User: The target is a phage protein from Erwinia tracheiphila.

Target sequence: MPAKLLMKEILQVTPDSKAELVIWEVDPAVKTSNHKYKYRLAYIVSNTCVVRYDNEAGKGDHKHIGDTEVKTIFTTVQQLLKDFWTDVKIFQR

Starting nanobody, numbered sequentially: QVQLVESGGGSVQPGGSLRLSCVVSGYTISNMYVGWFRQVPGKGLEWVSGILLMVGETYYADSVKGRFTISQDNAKNTVYLQMNSLKPEDTAMYYCAAHLLVLSPRRYGQYWGKGTQVTVSS

This is the structural model for those sequences.
Amino acid sequence: MPAKLLMKEILQVTPDSKAELVIWEVDPAVKTSNHKYKYRLAYIVSNTCVVRYDNEAGKGDHKHIGDTEVKTIFTTVQQLLKDFWTDVKIFQR
Amino acid sequence: QVQLVESGGGSVQPGGSLRLSCVVSGYTISNMYVGWFRQVPGKGLEWVSGILLMVGETYYADSVKGRFTISQDNAKNTVYLQMNSLKPEDTAMYYCAAHLLVLSPRRYGQYWGKGTQVTVSS
Repeated sequence: MPAKLLMKEILQVTPDSKAELVIWEVDPAVKTSNHKYKYRLAYIVSNTCVVRYDNEAGKGDHKHIGDTEVKTIFTTVQQLLKDFWTDVKIFQR
Repeated sequence: QVQLVESGGGSVQPGGSLRLSCVVSGYTISNMYVGWFRQVPGKGLEWVSGILLMVGETYYADSVKGRFTISQDNAKNTVYLQMNSLKPEDTAMYYCAAHLLVLSPRRYGQYWGKGTQVTVSS
């Protein structure tokens, strides 16, 4: 079934940092996530990805903060984006 | 359609202050990254400051840290740049720009205002 692209953005946050955001609506649903969205959200500082949210690669919904991997709970795409940007904000401190 | 209108530019002496406004229409500003850029004639655009409106996180170029403050007023759909301790080197055309972070299969990119002139001279 064809996927529907909902978001594909590269945001230059500062000269040294960017966010790469890709969100798809898929049918059938992602097998390990129990919902219809497939996503990869990455915050990259000087070519190092320091915050990532994704549900690709068969691991379900999860995030990476530096070298730490944590399972996440998906509710809505809007909450996903807010959680991602909140972790970006925390990383900046 | 997203539109941005800057205002608040003008002429001031060194050490003075100005507040720039960027009024945004067409979408809820909470789904945006809004930045201020400036350009001196004959030179490229210089990023000055930005705000990630969803979480209120602010960013500043080193050249303006401690002197400029970016802020938001969601009730007025407006982003401000408070510029204090102005220097002749701050003389430029100032632009606000918004990058949409909305769910849309066909909406990408950045929207720009037409600019407001800031002149700092003795």

Model: All structures and binding outcomes here are model predictions, and experiments could show something different.

User: Would a variant with tryptophan in place of Tyr33, leucine in place of Tyr59 and alanine in place of Val102 outcompete the starting nanobody?

Model: No, it is predicted to lose badly. Originally, Tyr33 in CDR1 lies against the target's Leu11 and Val13 and hydrogen-bonds to the Val13 backbone. Tyr59 in CDR2 covers target Val13 and Thr14, while Val102 in CDR3 grazes target Met7. The variant cannot be placed reliably, and no single mutation can be blamed.

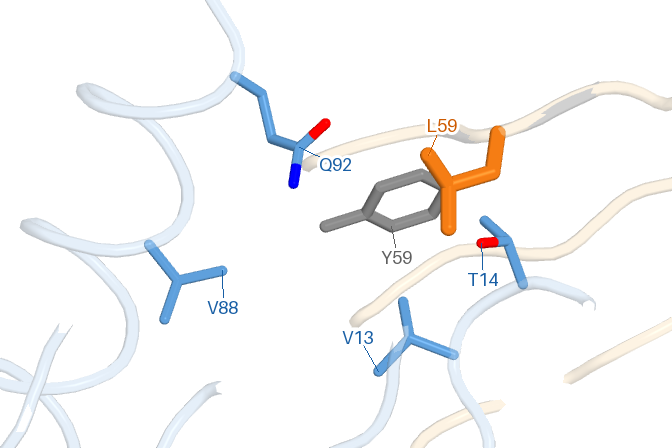
Leucine replacing Tyr59, overlaid on the earlier pose near Val13 and Thr14, with the old side chain gray, the new orange and target residues blue. In every panel, a dashed line is a polar contact in that particular model; some don't hold up in repeat predictions, and the text doesn't count them.

User: Does phenylalanine in place of Tyr33, with threonine in place of Tyr59 and leucine in place of Gly109, improve complementarity?

Model: No, predicted binding worsens sharply, and no dependable pose emerges. Phenylalanine lacks the hydroxyl that presumably bonds to the target's Val13 backbone, threonine offers less surface than tyrosine, and leucine adds bulk in CDR3 near target Glu9. Any of these could contribute.

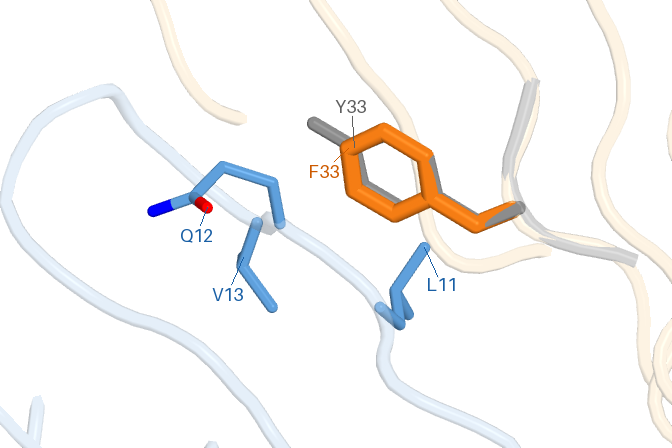
Phenylalanine replacing Tyr33, overlaid on the earlier pose near target Leu11 and Val13.

User: Do isoleucine in place of Tyr33, tyrosine in place of Leu52 and asparagine in place of Gly109 make the association less stable?

Model: Yes, it is predicted to be far less stable. Leu52 in CDR2 normally rests on the target's helical Trp85, where tyrosine may be too large, and isoleucine cannot supply Tyr33's side-chain hydrogen bond. With the pose uncertain, these remain guesses.

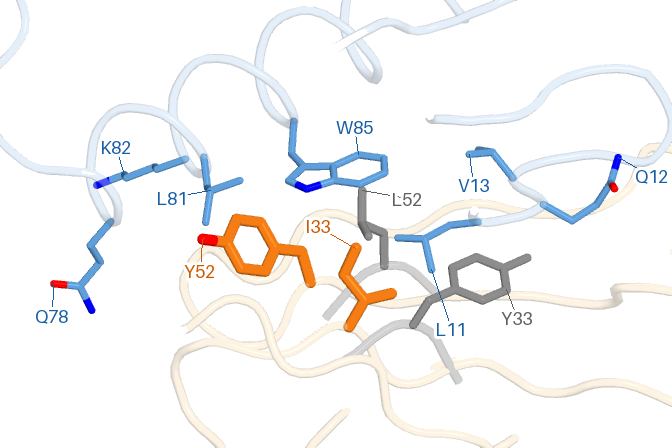
Isoleucine replacing Tyr33 and tyrosine replacing Leu52, near target Leu11, Val13 and Trp85.

User: Would alanine in place of Leu103 let the nanobody outcompete its starting form?

Model: Yes, it is predicted to win, and this variant becomes the template. In CDR3, leucine presses against the target's Leu6, Met7 and Val77. Alanine touches these only lightly, along with Ile23 and Leu81. Elsewhere, the binder's Tyr59 gains a hydrogen bond to target Gln92. A smaller side chain may let the nanobody settle more comfortably against this hydrophobic patch between strands and helix.

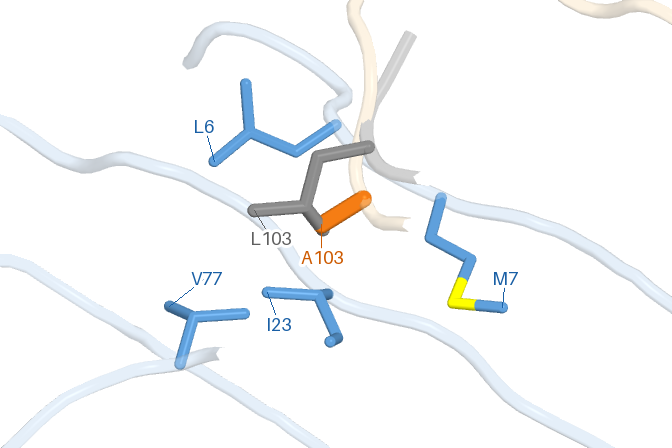
Alanine replacing Leu103, near target Leu6, Met7, Ile23 and Val77.

User: Does tyrosine in place of Met54 improve the fit?

Model: No, modelled binding is much worse. In the template, this CDR2 methionine lies along the target's Lys82 and Trp85, but the variant finds no trustworthy pose. A rigid ring probably cannot follow the helix surface as a flexible chain does.

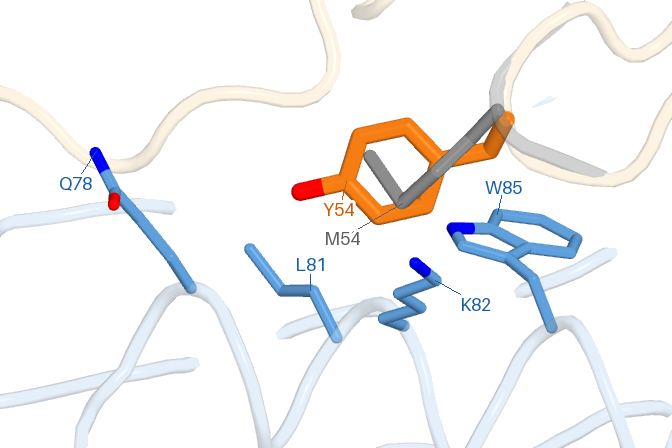
Tyrosine replacing Met54, near target Leu81, Lys82 and Trp85.

User: Does tryptophan in place of Tyr33, by itself, destabilize the association?

Model: Yes, the predicted loss is large, and the binder's placement becomes uncertain. Tryptophan is aromatic too, but broader and without a hydroxyl. This suggests the target's strand favors tyrosine's particular shape, which covers Leu11 and Val13 while reaching the Val13 backbone.

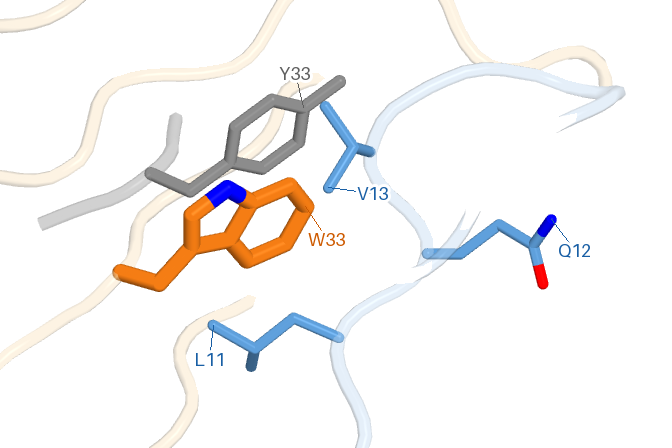
Tryptophan replacing Tyr33, near target Leu11, Gln12 and Val13.

User: Would a variant with lysine in place of Tyr59 outcompete the template?

Model: No, it is expected to lose heavily. Tyr59 spans the target's strand and helix, touching Val13, Thr14 and Gln92 and hydrogen-bonding to Gln92. Lysine yields no credible pose, perhaps because a flexible, charged chain is a poor substitute for that flat ring.

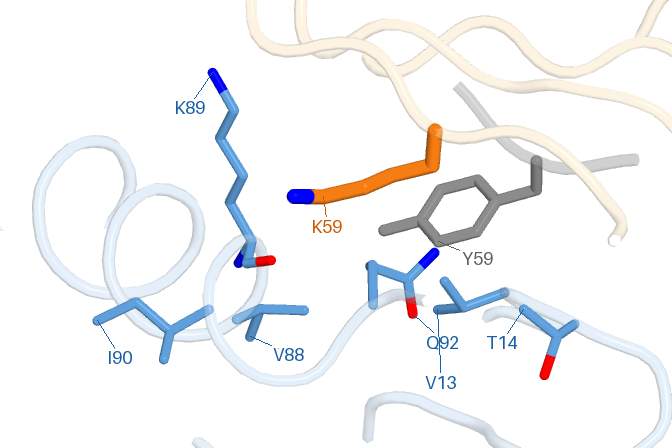
Lysine replacing Tyr59, near target Val13, Thr14 and Gln92.

User: Do isoleucine in place of Tyr33, tyrosine in place of Met54 and valine in place of Leu101 improve complementarity?

Model: No, computed binding falls steeply, with no reliable pose. Leu101 in CDR3 normally sits among the target's Met7, Leu11 and Trp85, which shorter valine may struggle to reach. But tyrosine at 54 is already very damaging alone, so valine's effect is unknown.

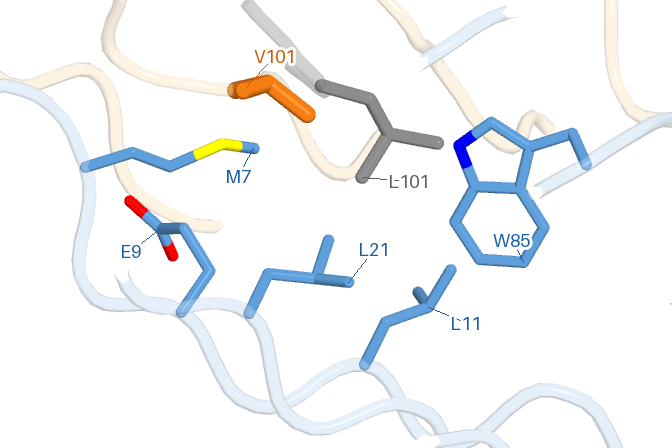
Valine replacing Leu101, overlaid on the earlier pose near target Met7, Leu11 and Trp85.

User: Does proline in place of Ala103 make the complex less stable?

Model: Yes, predicted stability drops. Proline makes firmer contact than alanine with the target's Leu6, Met7 and Val77, and the binder's Val102 now meets target Gln78. However, the binder's Ser104 loses its backbone hydrogen bond with target Leu6, and its Leu101 leaves target Leu11. Proline's constrained backbone may reshape the loop, costing more than the added contact returns.

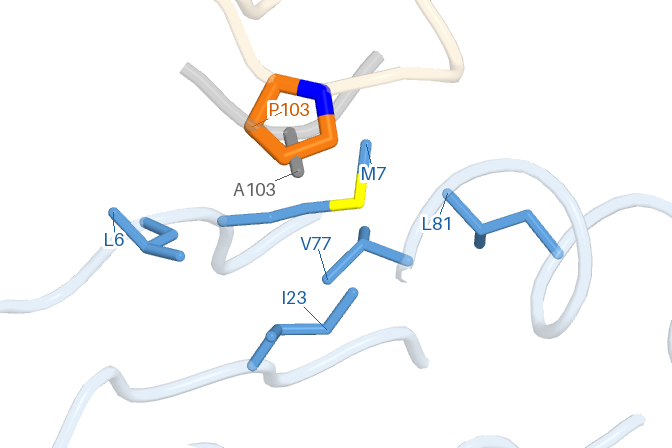
Proline replacing Ala103, near target Leu6, Met7 and Val77.

User: Would glutamine in place of Met54, phenylalanine in place of His99 and glutamine in place of Arg107 give a variant that beats the template?

Model: No, it is predicted to fall far behind, and its pose is unresolved. His99 in CDR3 ordinarily touches the target's Leu11 and hydrogen-bonds to Glu9, which the binder's Arg107 also brushes. The mutations remove that bond and a nearby positive charge, and put a polar group by target Trp85. Their effects cannot be separated.

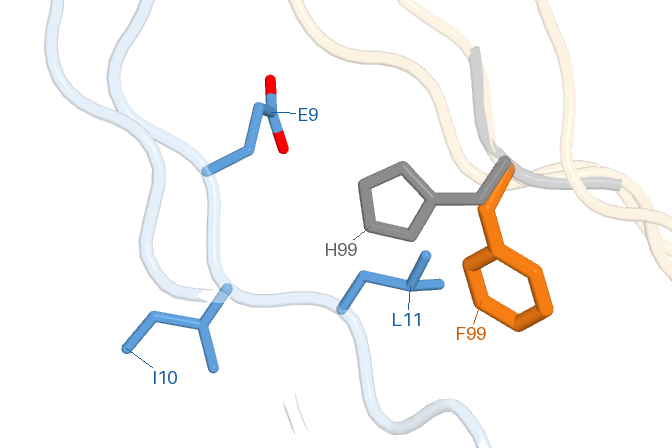
Phenylalanine replacing His99, overlaid on the earlier pose near target Glu9 and Leu11.

User: Do tyrosine in place of His99, arginine in place of Leu101 and tyrosine in place of Arg107 improve the fit?

Model: No, binding is expected to be far worse, and no convincing arrangement appears. Arginine would bring a charge among the target's hydrophobic Met7, Leu11 and Trp85. That looks costly, though either tyrosine near target Glu9 could also be responsible.

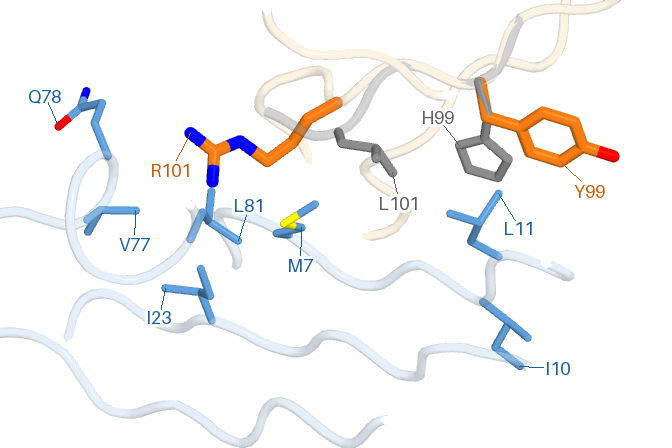
Arginine replacing Leu101 and tyrosine replacing His99, overlaid on the earlier pose near target Met7 and Leu11.

User: Do isoleucine in place of Val55, leucine in place of Glu57 and glutamine in place of Tyr59 destabilize the association?

Model: Yes, severely in the predictions, leaving the pose in doubt. In the template's CDR2, Val55 touches the target's Lys82, Trp85 and Lys89, and its backbone hydrogen-bonds to Lys89. Glu57 also lies against that lysine. Losing this acidic partner, losing Tyr59's ring or crowding the helix could each matter.

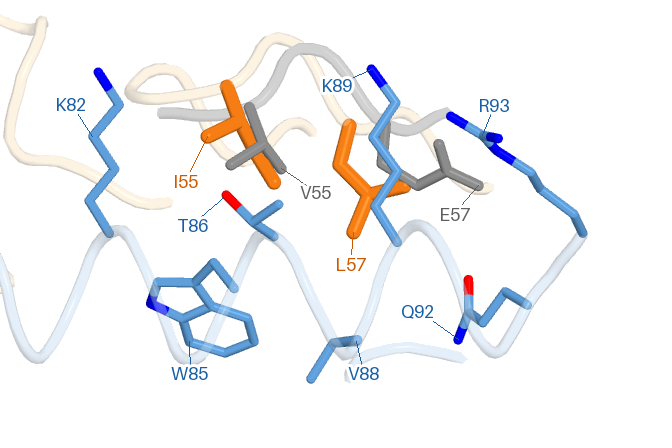
Isoleucine replacing Val55 and leucine replacing Glu57, near target Lys82, Trp85 and Lys89.

User: Would a variant with methionine in place of Arg107 outcompete the template?

Model: No, it is predicted to lose by a wide margin. Arginine only skims the target's Glu9, and methionine makes no lasting contact. So small a change in contacts does not explain the loss, though the charge or the CDR3 loop's shape may matter.

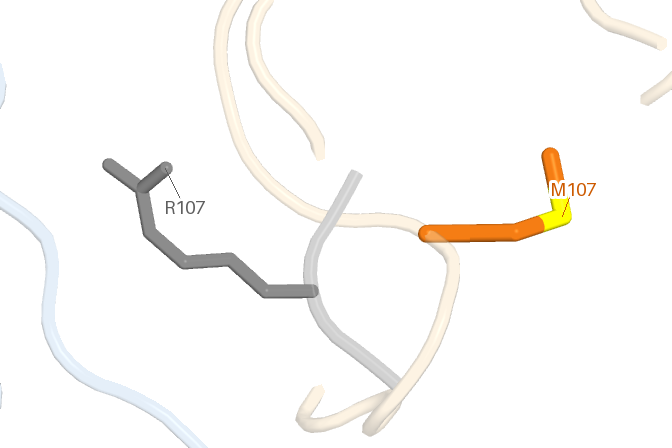
Methionine replacing Arg107, with the old binder overlaid on the new pose and no target residue close enough to draw.

User: Does serine in place of Tyr108 improve complementarity?

Model: Yes, predicted binding improves, and this variant becomes the template. By this stage Tyr108 in CDR3 has no persistent target contact, whereas serine hydrogen-bonds to the target's Glu9. Its short side chain seems to put a hydroxyl where the carboxylate can use it. The gain comes even though the binder's Tyr59 loses its hydrogen bond to target Gln92.

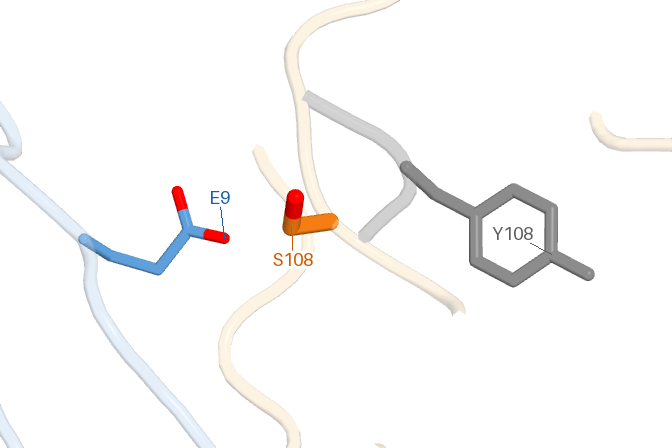
Serine replacing Tyr108, near target Glu9.

User: Does isoleucine in place of Val102 make the association less stable?

Model: No, computed stability is about the same. Both side chains only skirt the target's Leu6 and Met7, so the extra carbon apparently finds little to do. The template keeps valine.

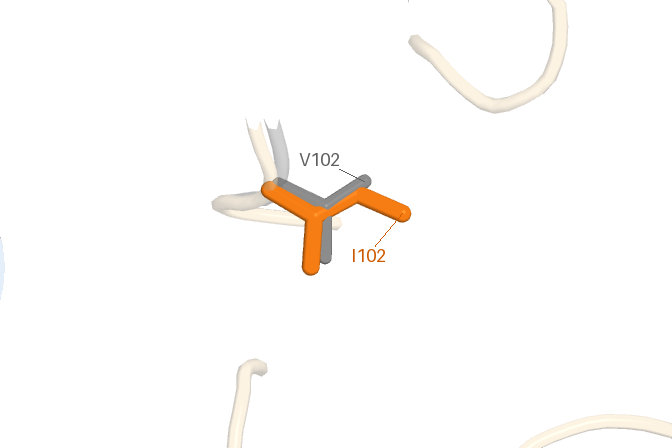
Isoleucine replacing Val102, with no target residue close enough to draw.

User: Would a variant with aspartate in place of Gly56, asparagine in place of His99 and aspartate in place of Ser104 outcompete the template?

Model: Yes, it is predicted to win, and all these mutations enter the template. In CDR2, Asp56 lightly touches the target's Lys89, where glycine had no steady contact, and may add charge attraction. Asn99 stays against target Leu11 but gives up histidine's hydrogen bond to Glu9. Asp104 keeps the backbone pairing with target Leu6. These contacts do not clearly explain the gain, and no single mutation can take the credit.

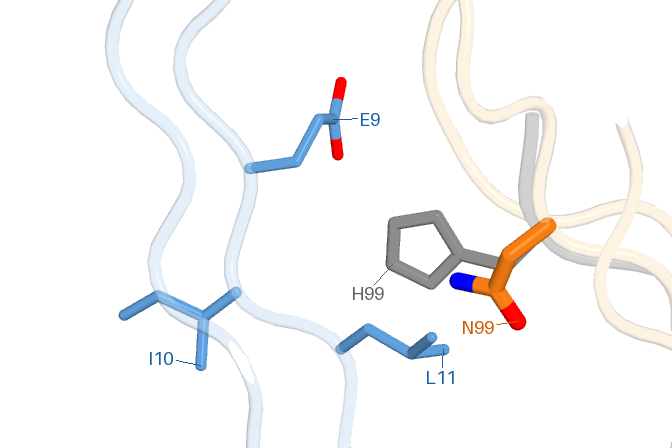
Asparagine replacing His99, near target Glu9, Ile10 and Leu11.

User: Does leucine in place of Met54 improve the fit?

Model: No, modelled binding is essentially unchanged, so methionine stays. Leucine keeps the contact with the target's Lys82 but not with Trp85. Given the result with tyrosine, this position seems to accept a medium aliphatic side chain more readily than a ring.

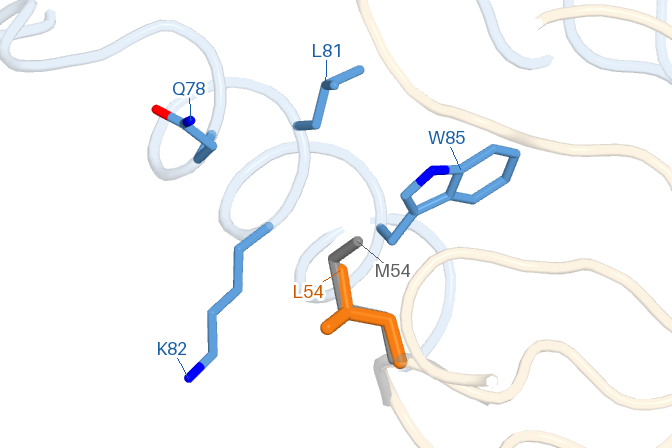
Leucine replacing Met54, near target Lys82 and Trp85.

User: Do isoleucine in place of Leu52, asparagine in place of Tyr59 and isoleucine in place of Val102 destabilize the complex?

Model: Yes, it is predicted to be less stable. Ile52 still meets the target's Trp85, and Ile102 stays peripheral, near target Met7 and Leu81. Asn59 retains target Thr14 but loses Val13 and Gln92, and the binder's Tyr33 no longer rests against Val13. Shrinking residue 59 is a plausible cause, though it is not isolated here.

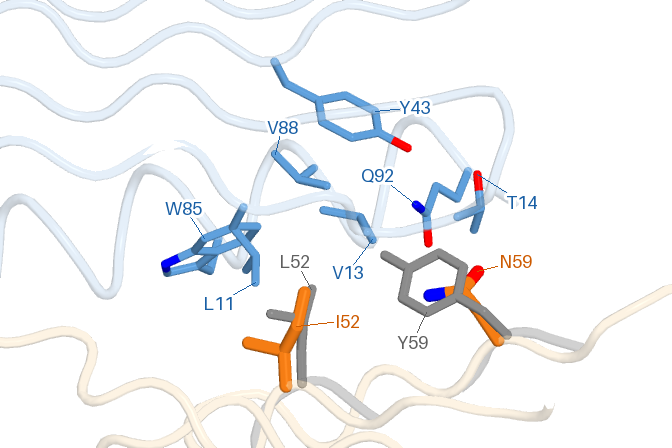
Asparagine replacing Tyr59 and isoleucine replacing Leu52, near target Val13, Thr14, Trp85 and Gln92.

User: Would tryptophan in place of Tyr33, phenylalanine in place of Asn99 and phenylalanine in place of Ala103 give a variant that beats the template?

Model: No, it is expected to lose badly. Trp33 keeps the target's Leu11 but loses Val13 and its hydrogen bond. Phe99 lies against target Glu9 and Leu11, and Phe103 against Leu6 and Met7. The binder's Leu101 gains a backbone hydrogen bond to target Trp85 but leaves Leu11, while its Asp104 and Pro105 lose their hold on target Leu6. The larger rings may displace CDR3, although tryptophan at 33 is already very harmful alone.

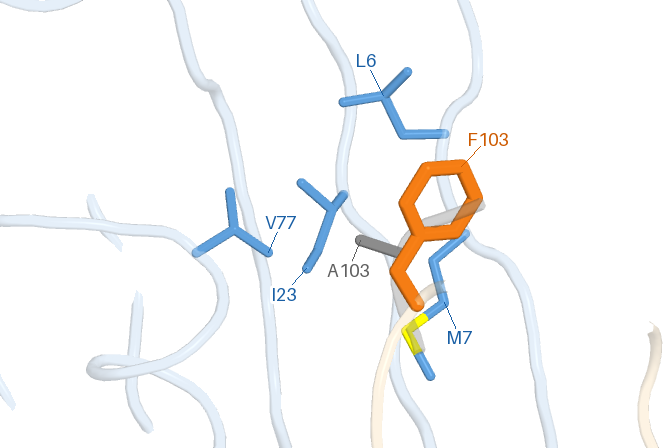
Phenylalanine replacing Ala103, near target Leu6, Met7, Ile23 and Val77.

User: Which design comes out best, and what does this target want from a binder?

Model: The best carries Asp56, Asn99, Ala103, Asp104 and Ser108. It is predicted to bind far better than the starting nanobody, with a confidently modelled interface.

Its sequence: QVQLVESGGGSVQPGGSLRLSCVVSGYTISNMYVGWFRQVPGKGLEWVSGILLMVDETYYADSVKGRFTISQDNAKNTVYLQMNSLKPEDTAMYYCAANLLVADPRRSGQYWGKGTQVTVSS

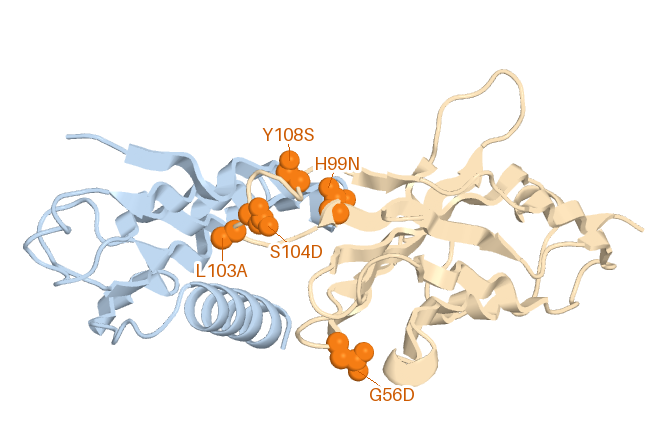
The final complex, with the target pale blue, the binder pale orange and side chains that differ from the start as orange spheres.

Along the target's strand, the predictions favor tyrosines at binder positions 33 and 59: one covers Leu11 and bonds to the Val13 backbone, and the other spans Val13, Thr14 and the helix's Gln92. The binder's framework Trp47 adds contact with target Thr14 and Pro15.

Around the target's Trp85, they favor the binder's medium hydrophobic Leu52, Met54, Val55 and Leu101. Target Lys89 takes a hydrogen bond with the Val55 backbone and has acidic neighbors in binder Glu57 and Asp56.

In CDR3, they favor a small residue at 103, with residue 104 pairing its backbone with target Leu6 and Pro105 resting alongside. Modest polar side chains suit 99 and 108, although Ser108's bond to target Glu9 is not among the final design's main contacts.

The changes to avoid, by these predictions, are replacing either tyrosine, putting a ring at 54 or proline at 103, and exchanging Arg107 for methionine, however peripheral that arginine looks.